Editing a minibinder against a PemK/MazF family toxin

A phenylalanine on one strand of the target offered its ring to the binder's middle helix, with an arginine to one side and a helix bearing aspartate, lysine and methionine to the other. The target was a type II toxin-antitoxin system PemK/MazF family toxin from Nitrobacteraceae, and the binder was a three-helix protein of 66 residues. Nothing was measured in a laboratory: every structure and outcome was a computed prediction.

Target sequence: MAPPFRRGDMVWSYFPFAETPDIPARTRHAAIIIGAFSAIDASKMLGHQAPAYGAAVAVYTSSQVRKFGDSLPIGIIQVPLDRARQNKNSSAFFIDTRVRAYLPIHKGYFPDLDTPDHGLIASIDPGLFRRVMEEFARVNERAREQIVTVGPLRPR

Starting binder sequence: MEELKKRLEELLDEYDKKYEEAKDEDEKEKYGRAINFIDLALGGIPKQNEKEVKRFLKIALEYVEQ

Predicted starting complex, target first:
Amino acid sequence: MAPPFRRGDMVWSYFPFAETPDIPARTRHAAIIIGAFSAIDASKMLGHQAPAYGAAVAVYTSSQVRKFGDSLPIGIIQVPLDRARQNKNSSAFFIDTRVRAYLPIHKGYFPDLDTPDHGLIASIDPGLFRRVMEEFARVNERAREQIVTVGPLRPR
Amino acid sequence: MEELKKRLEELLDEYDKKYEEAKDEDEKEKYGRAINFIDLALGGIPKQNEKEVKRFLKIALEYVEQ
């Protein structure tokens, strides 16, 4: 069975905090799906039997756009209000491709999973998604010490 | 590892194009699944985990060449 998410979907999730990476957060955050794995594919990813509903890999977003000053660290994409509205968001946000969650696809992490849209906020435009994956790759190459992985399925 | 990285980046570009151009749902699905594993393989490059990189690359190729 295919997972309900696609690459580029922005979805409400209980994205874990770095301090407690194995448990869902108490508040929802918007996150961008960069990979969605069926149970079969998640088993291949893990090298052992995966959760029945599969897995997602997602990057962090936040509307706290003032967090970064004049220069952005590698991996940060600021999405100004006009571009955010093109992606059906009411406010500007940043995407932090350094902060990555590896989550089982169930209601504990995706609270709206059983609704018709699964908690989908928007599918971001292909240009923005390409930029996300480019920054993701730049972090891997040039700023790997800044990578934060959370979620119970994260690589060791 | 630089050679593996270059090959993965070239495959990713190729499979992204084929994914976007595919009109058949089965064709689109196979490239989407392969892309997922190429991305995982690329994640192994900064860890210098050649075994993991090659494992994920093999899985990605199997989806396309089946």
């Amino acid at each position: 069975m295919a997972p309900p998410f696609r690459r580029g979907d922005m979805v409400w999730s209980y994205f874990p905090f770095a301090e407690t990476p194995d448990i869902p957060a108490r508040t929802r955050h918007a996150a961008i799906i960069i990979g969605a794995f069926s149970a079969i594919d998640a088993s291949k990813m893990l090298g052992h039997q995966a959760p029945a509903y599969g897995a997602a890999v997602a990057v962090y977003t936040s509307s706290q756009v003032r967090k970064f000053g004049d220069s952005l660290p590698i991996g940060i994409i600021q999405v100004p209000l006009d571009r955010a509205r093109q992606n059906k968001n009411s406010s500007a946000f940043f995407i932090d491709t350094r902060v990555r969650a590896y989550l089982p696809i169930h209601k504990g992490y995706f609270p709206d999973l059983d609704t018709p849209d699964h908690g989908l906020i928007a599918s971001i435009d292909p240009g923005l998604f390409r930029r996300v994956m480019e920054e993701f790759a730049r972090v891997n190459e040039r700023a790997r010490e800044q990578i934060v992985t959370v979620g119970p399925l994260r690589p060791r | 590892m630089e050679e593996l990285k270059k090959r993965l980046e070239e495959l990713l570009d190729e499979y992204d194009k084929k994914y976007e151009e595919a009109k058949d749902e089965d064709e689109k699905e196979k490239y989407g699944r392969a892309i997922n594993f190429i991305d995982l393989a690329l994640g192994g490059i900064p860890k210098q985990n050649e075994k993991e990189v090659k494992r994920f690359l093999k899985i990605a190729l199997e989806y396309v060449e089946q």

In the starting design, binder Asn36, Phe37 and Leu40 on helix 2 gathered around that ring, the target's own Phe37, while binder Ile35 and Asp39 met target Arg7. From helix 3, binder Arg55, Phe56, Ile59 and Tyr63 lay along the target helix carrying Asp41, Lys44 and Met45. Each candidate was made from the best design so far and compared with it.

The first candidate, N36M/L40W, had weaker predicted binding and was dropped. Binder Asn36 had hydrogen-bonded to the backbone of target Ala36, and binder Leu40 had rested against target Phe37 and Met45. The candidate could not be placed reliably on the target. Methionine cannot replace an amide's hydrogen bonding, and tryptophan needs more room than leucine, so either edit may have been responsible.

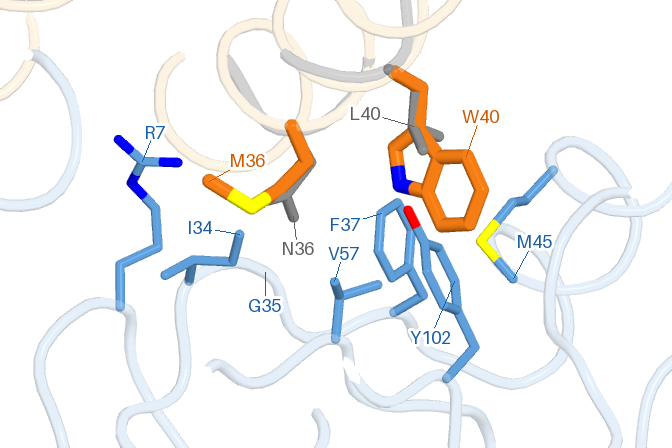
N36M/L40W is laid onto the earlier pose near target Phe37, Met45 and Tyr102, with old side chains gray, new ones orange and target residues blue. Only one of the repeated predictions is pictured each time, with dashes for its possible hydrogen bonds; the text counts only contacts that most of the models share.

D39I/G43T made predicted binding much stronger. On helix 2, Asp39 had formed a salt bridge with target Arg7, whereas Ile39 packed against target Ile34, Met133 and Phe136. The arginine found another partner in binder Asp16 on helix 1. Binder Gly43 had only grazed target Asn140, but Thr43 hydrogen-bonded to target Tyr102 and touched target Pro155. The pair probably helped by covering hydrophobic surface while Arg7 stayed paired, and this became the best design so far.

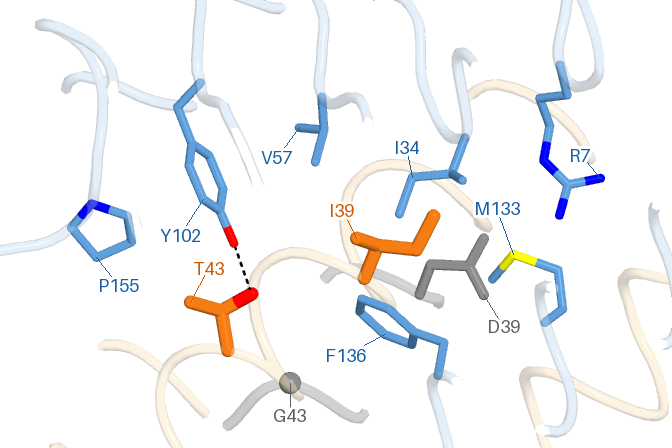
D39I/G43T is shown with target Arg7, Ile34, Tyr102, Met133, Phe136 and Pro155.

With D16E/R33H/R55K, predicted binding was much weaker. Binder Asp16 and Arg33 had made salt bridges with target Arg7 and Asp41, respectively, and binder Arg55 had hydrogen-bonded to the backbone of target Lys44 and Met45. No dependable complex emerged, and the edits were discarded. Even similar side chains differ in reach and hydrogen-bond geometry, and histidine is usually uncharged, so any of the three could have mattered.

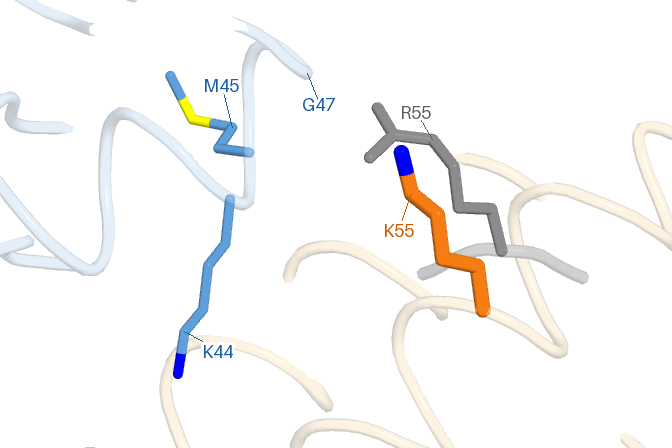
R55K is shown beside target Lys44, Met45 and Gly47.

K5G/F37N/L42Q gave much weaker predicted binding and was set aside. Binder Phe37 had packed against target Phe37, Asp41, Lys44 and Met45. Binder Leu42 had only brushed target Phe136 and Asn140, and binder Lys5 had sat near the like charge of target Arg144. The new arrangement was uncertain. Replacing a well-packed ring with a small polar group was a plausible cause, although glycine could also have loosened helix 1.

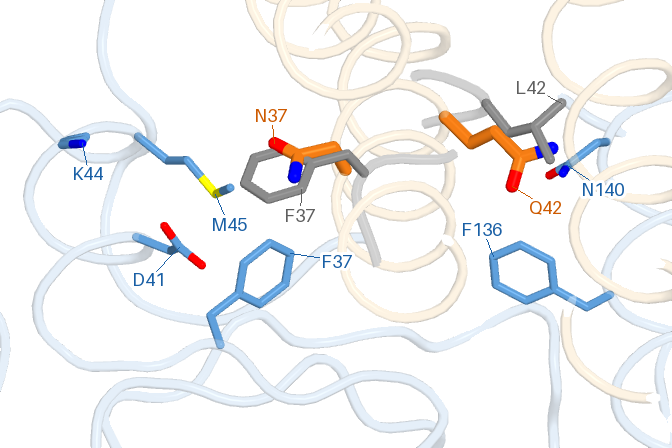
F37N/L42Q is shown with target Phe37, Asp41, Lys44, Met45, Phe136 and Asn140.

A41G/K47A left predicted binding about the same. Binder position 41 had no lasting contact with the target before or after, and Ala47 gave up only the lysine's glancing touch on target Thr149 and Pro155. These helix 2 side chains appeared to contribute little, and the edits were not kept.

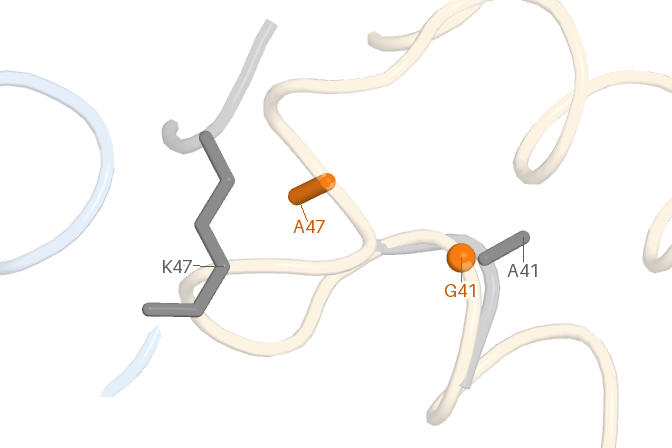
A41G/K47A is shown with the old binder laid onto the new pose and no target residue near enough to draw.

The next candidate, I39T/P46A, had stronger predicted binding. Binder Thr39 still packed against target Phe136 but no longer against Ile34 or Met133. Binder Pro46 had leaned on target Arg144 and Ile147, while Ala46 met target Asn140. These contacts did not readily explain the gain, though alanine may have suited helix 2 better than proline, which interrupts backbone hydrogen bonding. Both edits were carried forward.

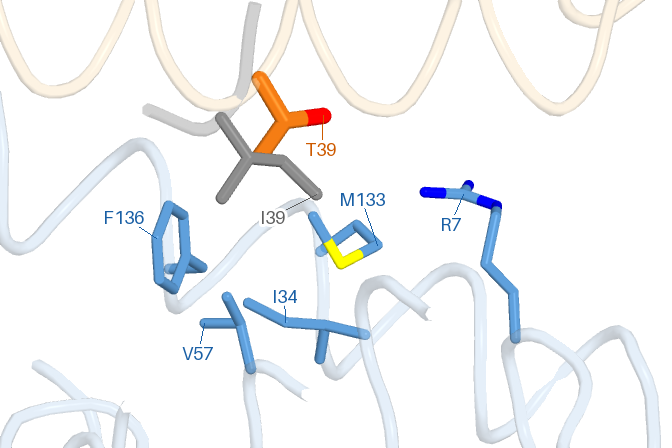
I39T is shown among target Arg7, Ile34, Val57, Met133 and Phe136.

After I35R/L42V, predicted binding was weaker. Binder Ile35 had packed against target Arg7, and Arg35 kept that contact while putting a positive charge beside it. Binder Val42 settled against target Phe136, and binder Thr39 gained a hydrogen bond to target Arg7 and packing with target Ile34. Repulsion between the arginines may have outweighed these gains. Neither edit was retained.

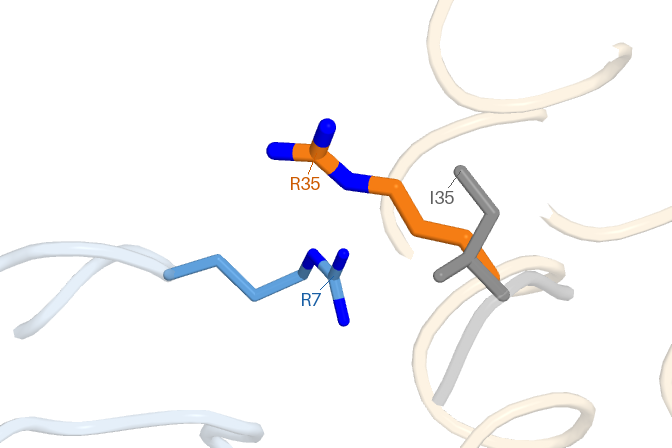
I35R is shown next to target Arg7.

K47Y/Y63H made predicted binding much weaker and was rejected. Binder Tyr63 had both packed against and hydrogen-bonded to target Asp41 and Lys44, whereas binder Lys47 had scarcely reached target Pro155. The shorter histidine might have fitted poorly, or the new tyrosine might have crowded the target near Pro155. Without a trustworthy pose, the cause stayed open.

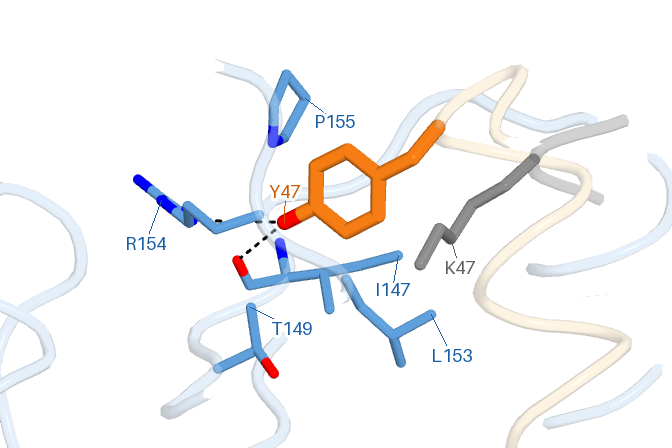
K47Y is shown near target Ile147, Thr149, Leu153, Arg154 and Pro155.

With E9K/L40V/T43M, predicted binding was stronger. Binder Thr43 had by now been only skimming the target, but Met43 packed among target Val57, Arg100, Tyr102 and Phe136, a largely hydrophobic pocket likely to suit a long, flexible side chain. Binder Lys9 took over from Lys5 in a salt bridge with target Glu141, and binder Val40 kept the leucine's contacts with target Phe37 and Met45.

Nearby, binder Thr39 hydrogen-bonded to target Arg7 and packed against target Ile34. Target Asn140 lost its contact with binder Ala46 but gained a hydrogen bond to the backbone of binder Leu42. Filling the pocket was a likely contribution, though no edit was tested alone. All three entered the best design so far.

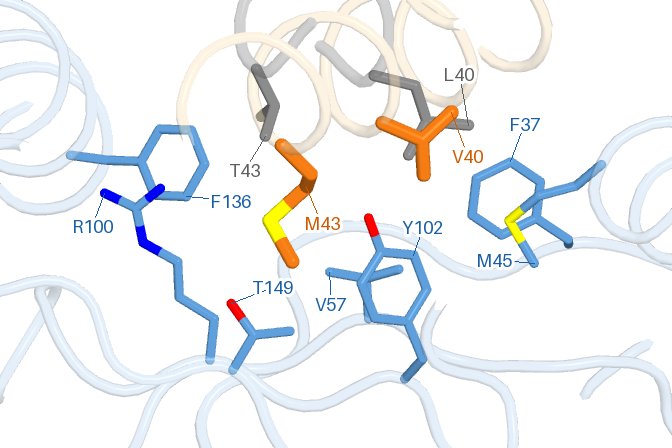
L40V/T43M is shown with target Phe37, Met45, Val57, Arg100, Tyr102 and Phe136.

F37M/L42E produced no clear change in predicted binding. Binder Met37 kept the ring's contact with target Asp41 but lost those with target Phe37, Lys44 and Met45. Binder Glu42 gave up packing against target Phe136 while preserving the backbone hydrogen bond to target Asn140. New contacts from binder Ala46 to target Asn140 and from binder Phe56 to target Lys44 may have compensated. The edits were not adopted.

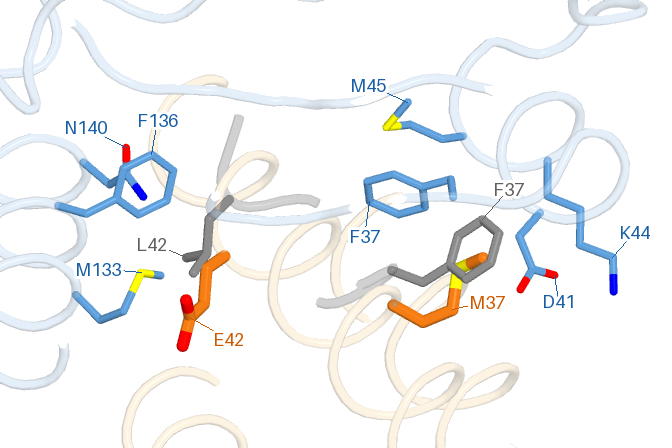
F37M/L42E is shown with target Phe37, Asp41, Lys44, Met45, Phe136 and Asn140.

T39S/M43G led to much weaker predicted binding and was discarded. Binder Thr39 had engaged target Arg7 and Ile34, and serine retains its hydroxyl but lacks its methyl group. Glycine at binder position 43 left nothing to put between target Val57, Arg100, Tyr102 and Phe136. Emptying that pocket seemed the greater loss, but there was no reliable pose to confirm it.

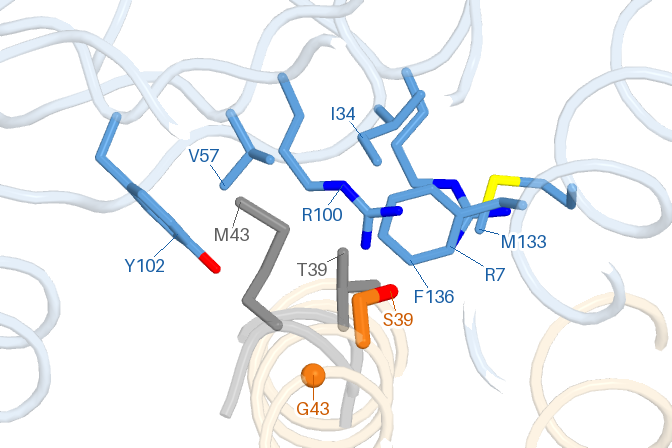
T39S/M43G is shown with target Arg7, Ile34, Val57, Arg100, Tyr102 and Phe136.

For Y19E/G44Q/Q66E, predicted binding was essentially unchanged. None of the original residues had held a steady contact. Binder Glu19 formed a salt bridge with target Arg7, but binder Asp16 and Thr39 lost their polar bonds to it, which suggested an exchange of partners with no net benefit. Binder Gln44 merely grazed target Pro155, and binder Glu66 stayed free. The best design so far stood.

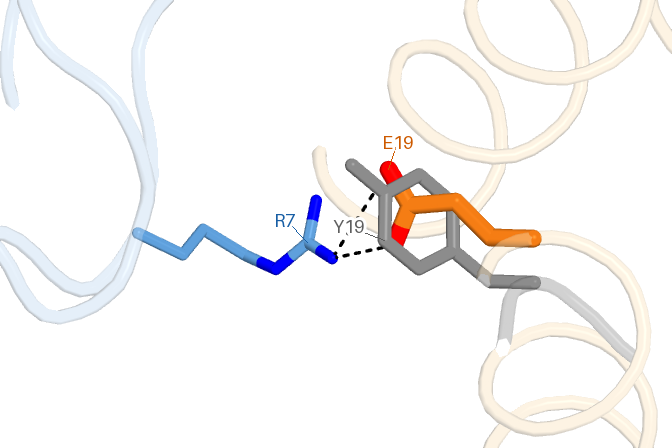
Y19E is shown beside target Arg7.

K9T/A46F gave weaker predicted binding and was not kept. Binder Thr9 still touched target Glu141 but could not form the lysine's salt bridge. Binder Ala46 had been packing against target Ile147, whereas Phe46 made only a faint contact with target Met45. The binder also lost its backbone hydrogen bond to target Asn140 and the packing of its Gln48 against target Arg144. Lost charge pairing, added bulk or both could have been the cause.

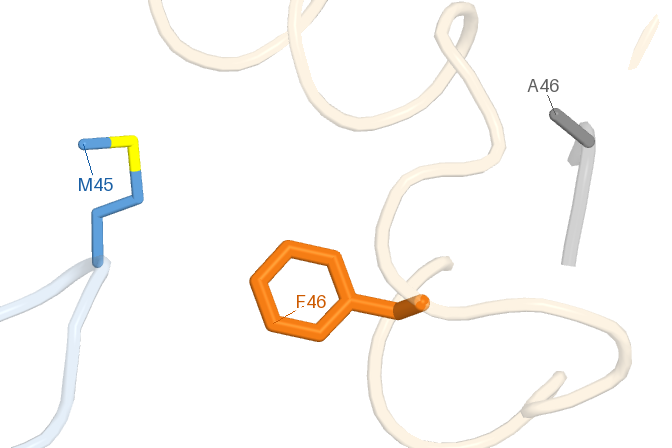
A46F is shown near target Met45, with the old binder laid onto the new pose.

With V40F/L42E/M43G, predicted binding became much weaker. Binder Phe40 kept the valine's contact with target Phe37 and traded target Met45 for Ile34, Val57 and Tyr102. However, binder Gly43 left the methionine's pocket, and binder Glu42 retained only light contact around target Phe136 and Asn140. Since L42E had been tolerated alongside F37M, suspicion fell more on the missing methionine, for which the added ring seemed no substitute. The candidate was dropped.

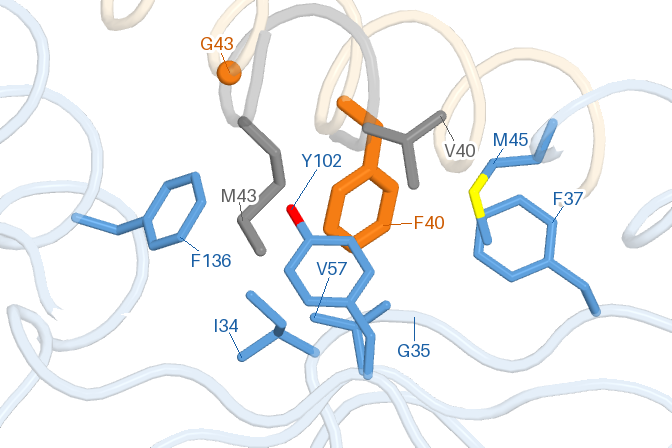
V40F/M43G is shown among target Ile34, Phe37, Met45, Val57, Tyr102 and Phe136.

V40L/Y63I left predicted binding about level. Binder Leu40 added target Tyr102 to the valine's contacts, while binder Ile63 lost the tyrosine's hydrogen bonds to target Asp41 and Lys44 and made no steady contact. Either those bonds mattered little or gains elsewhere offset them. The edits were not carried forward.

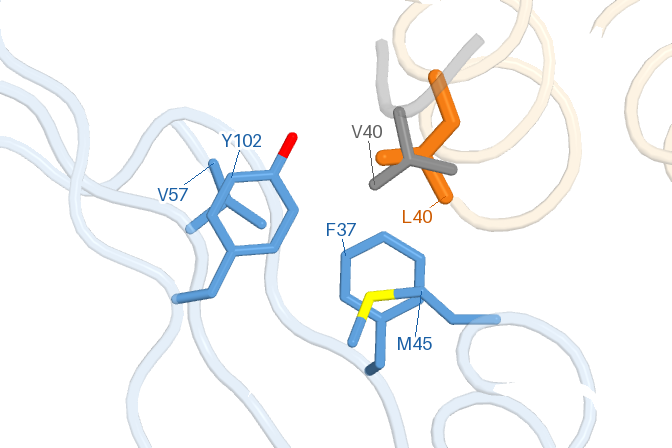
V40L is shown with target Phe37, Met45, Val57 and Tyr102.

I45Q/Y63W resulted in weaker predicted binding and was set aside. Binder Trp63 only brushed target Asp41 and Lys44, where tyrosine had hydrogen-bonded, and binder position 45 stayed at the fringe near target Asn140. Binder Lys9 lost its salt bridge, and binder Arg55 its bond to the backbone of target Met45. The larger ring may have disturbed the fit, or glutamine may have unsettled the binder's own packing.

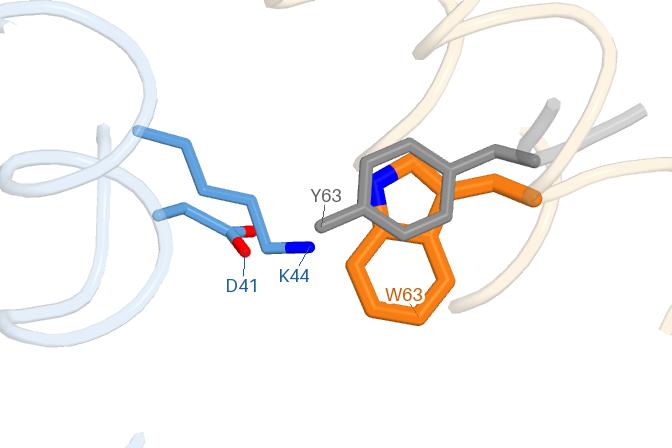
Y63W is shown beside target Asp41 and Lys44.

D24S/Y63I made no appreciable difference to predicted binding. Binder position 24, in a loop, had no steady target contact in either form. Binder Ile63 again let go of target Asp41 and Lys44, this time without gains elsewhere. The tyrosine's hydrogen bonds therefore seemed dispensable, and their loss alone was unlikely to explain the candidates containing His63 or Trp63. Neither edit was kept.

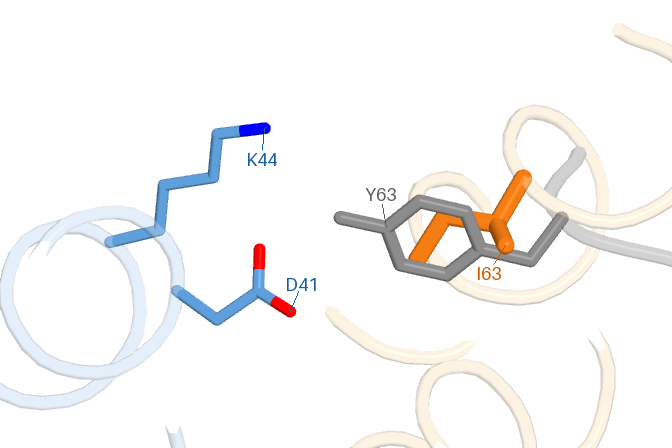
Y63I is shown beside target Asp41 and Lys44.

After F37L/Q48F, predicted binding was much weaker. Binder Leu37 held on to target Phe37 and Met45 but no longer reached Asp41 or Lys44. In a binder loop, Gln48 had rested against target Arg144, whereas Phe48 packed against target Leu153 and Pro155. The binder shifted, losing contacts with target Arg7 and Asn140. Because methionine had been tolerated at binder position 37, the new loop ring may have drawn the binder out of place, though the edits were not separated. Both were rejected.

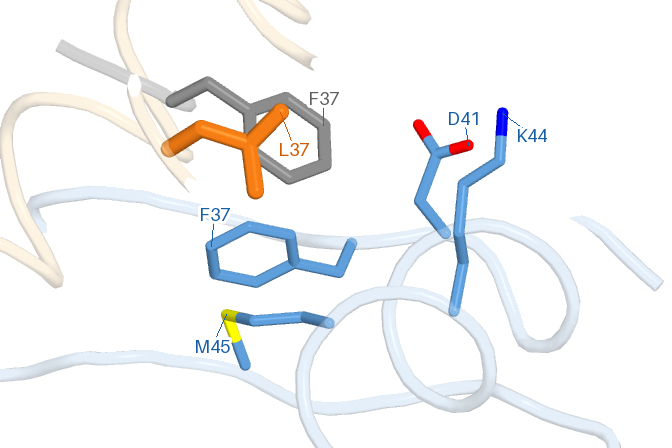
F37L is shown with target Phe37, Asp41, Lys44 and Met45.

V40L/M43G gave much weaker predicted binding and was discarded. Binder Leu40 again added a contact with target Tyr102, but binder Gly43 vacated the pocket and only grazed target Asn140. Binder Ile35 and Thr39 also lost hold of target Arg7. Leucine had served at position 40 in earlier designs, so this was the clearest sign that the design depended on Met43.

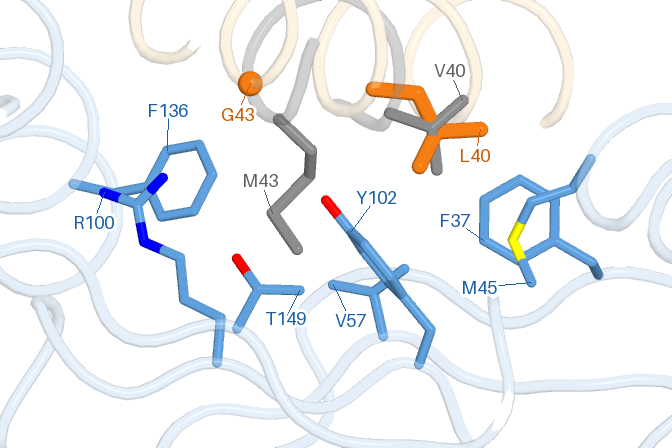
V40L/M43G is shown with target Phe37, Met45, Val57, Arg100, Tyr102 and Phe136.

The best design overall was the one produced by E9K/L40V/T43M. It differed from the start by E9K/D39T/L40V/G43M/P46A, with much stronger predicted binding and a confidently modelled interface.

Final binder sequence: MEELKKRLKELLDEYDKKYEEAKDEDEKEKYGRAINFITVALMGIAKQNEKEVKRFLKIALEYVEQ

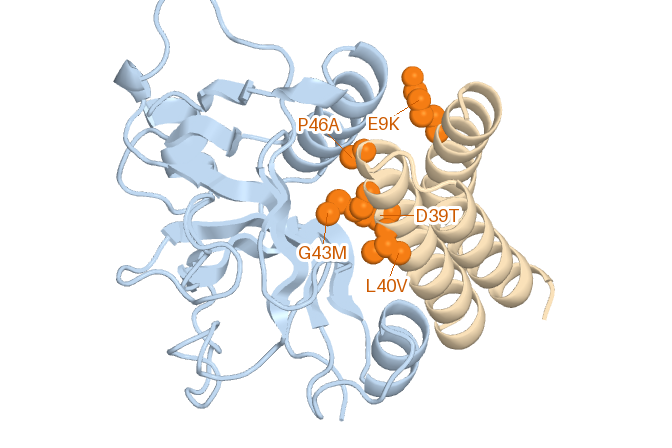
The whole final complex is shown with the target pale blue, the binder pale orange and the side chains that differ from the start as orange spheres.

The predictions favored a binder whose helix 2 carried most of the interface. The best-supported preference was for a long hydrophobic side chain, methionine, at binder position 43, reaching target Val57, Arg100, Tyr102 and Phe136. Beside it, the favored designs had uncharged threonine or isoleucine at 39, valine or leucine at 40 against target Phe37 and Met45, and a small alanine at 46. Phenylalanine suited binder position 37, with methionine tolerated. Around this center, binder Lys9, Asp16 and Arg33 paired with target Glu141, Arg7 and Asp41, respectively, and binder Asn36 and Arg55 hydrogen-bonded to the target backbone. Binder Tyr63 could give way to isoleucine.

Above all, the predictions disfavored cutting binder position 43 back to glycine. Less certainly, because the edits came in groups, they argued against a positive charge at 35 beside target Arg7, a small polar residue at 37, aromatic bulk at 40 or 46 through 48, and changes to the polar side chains ringing the hydrophobic center.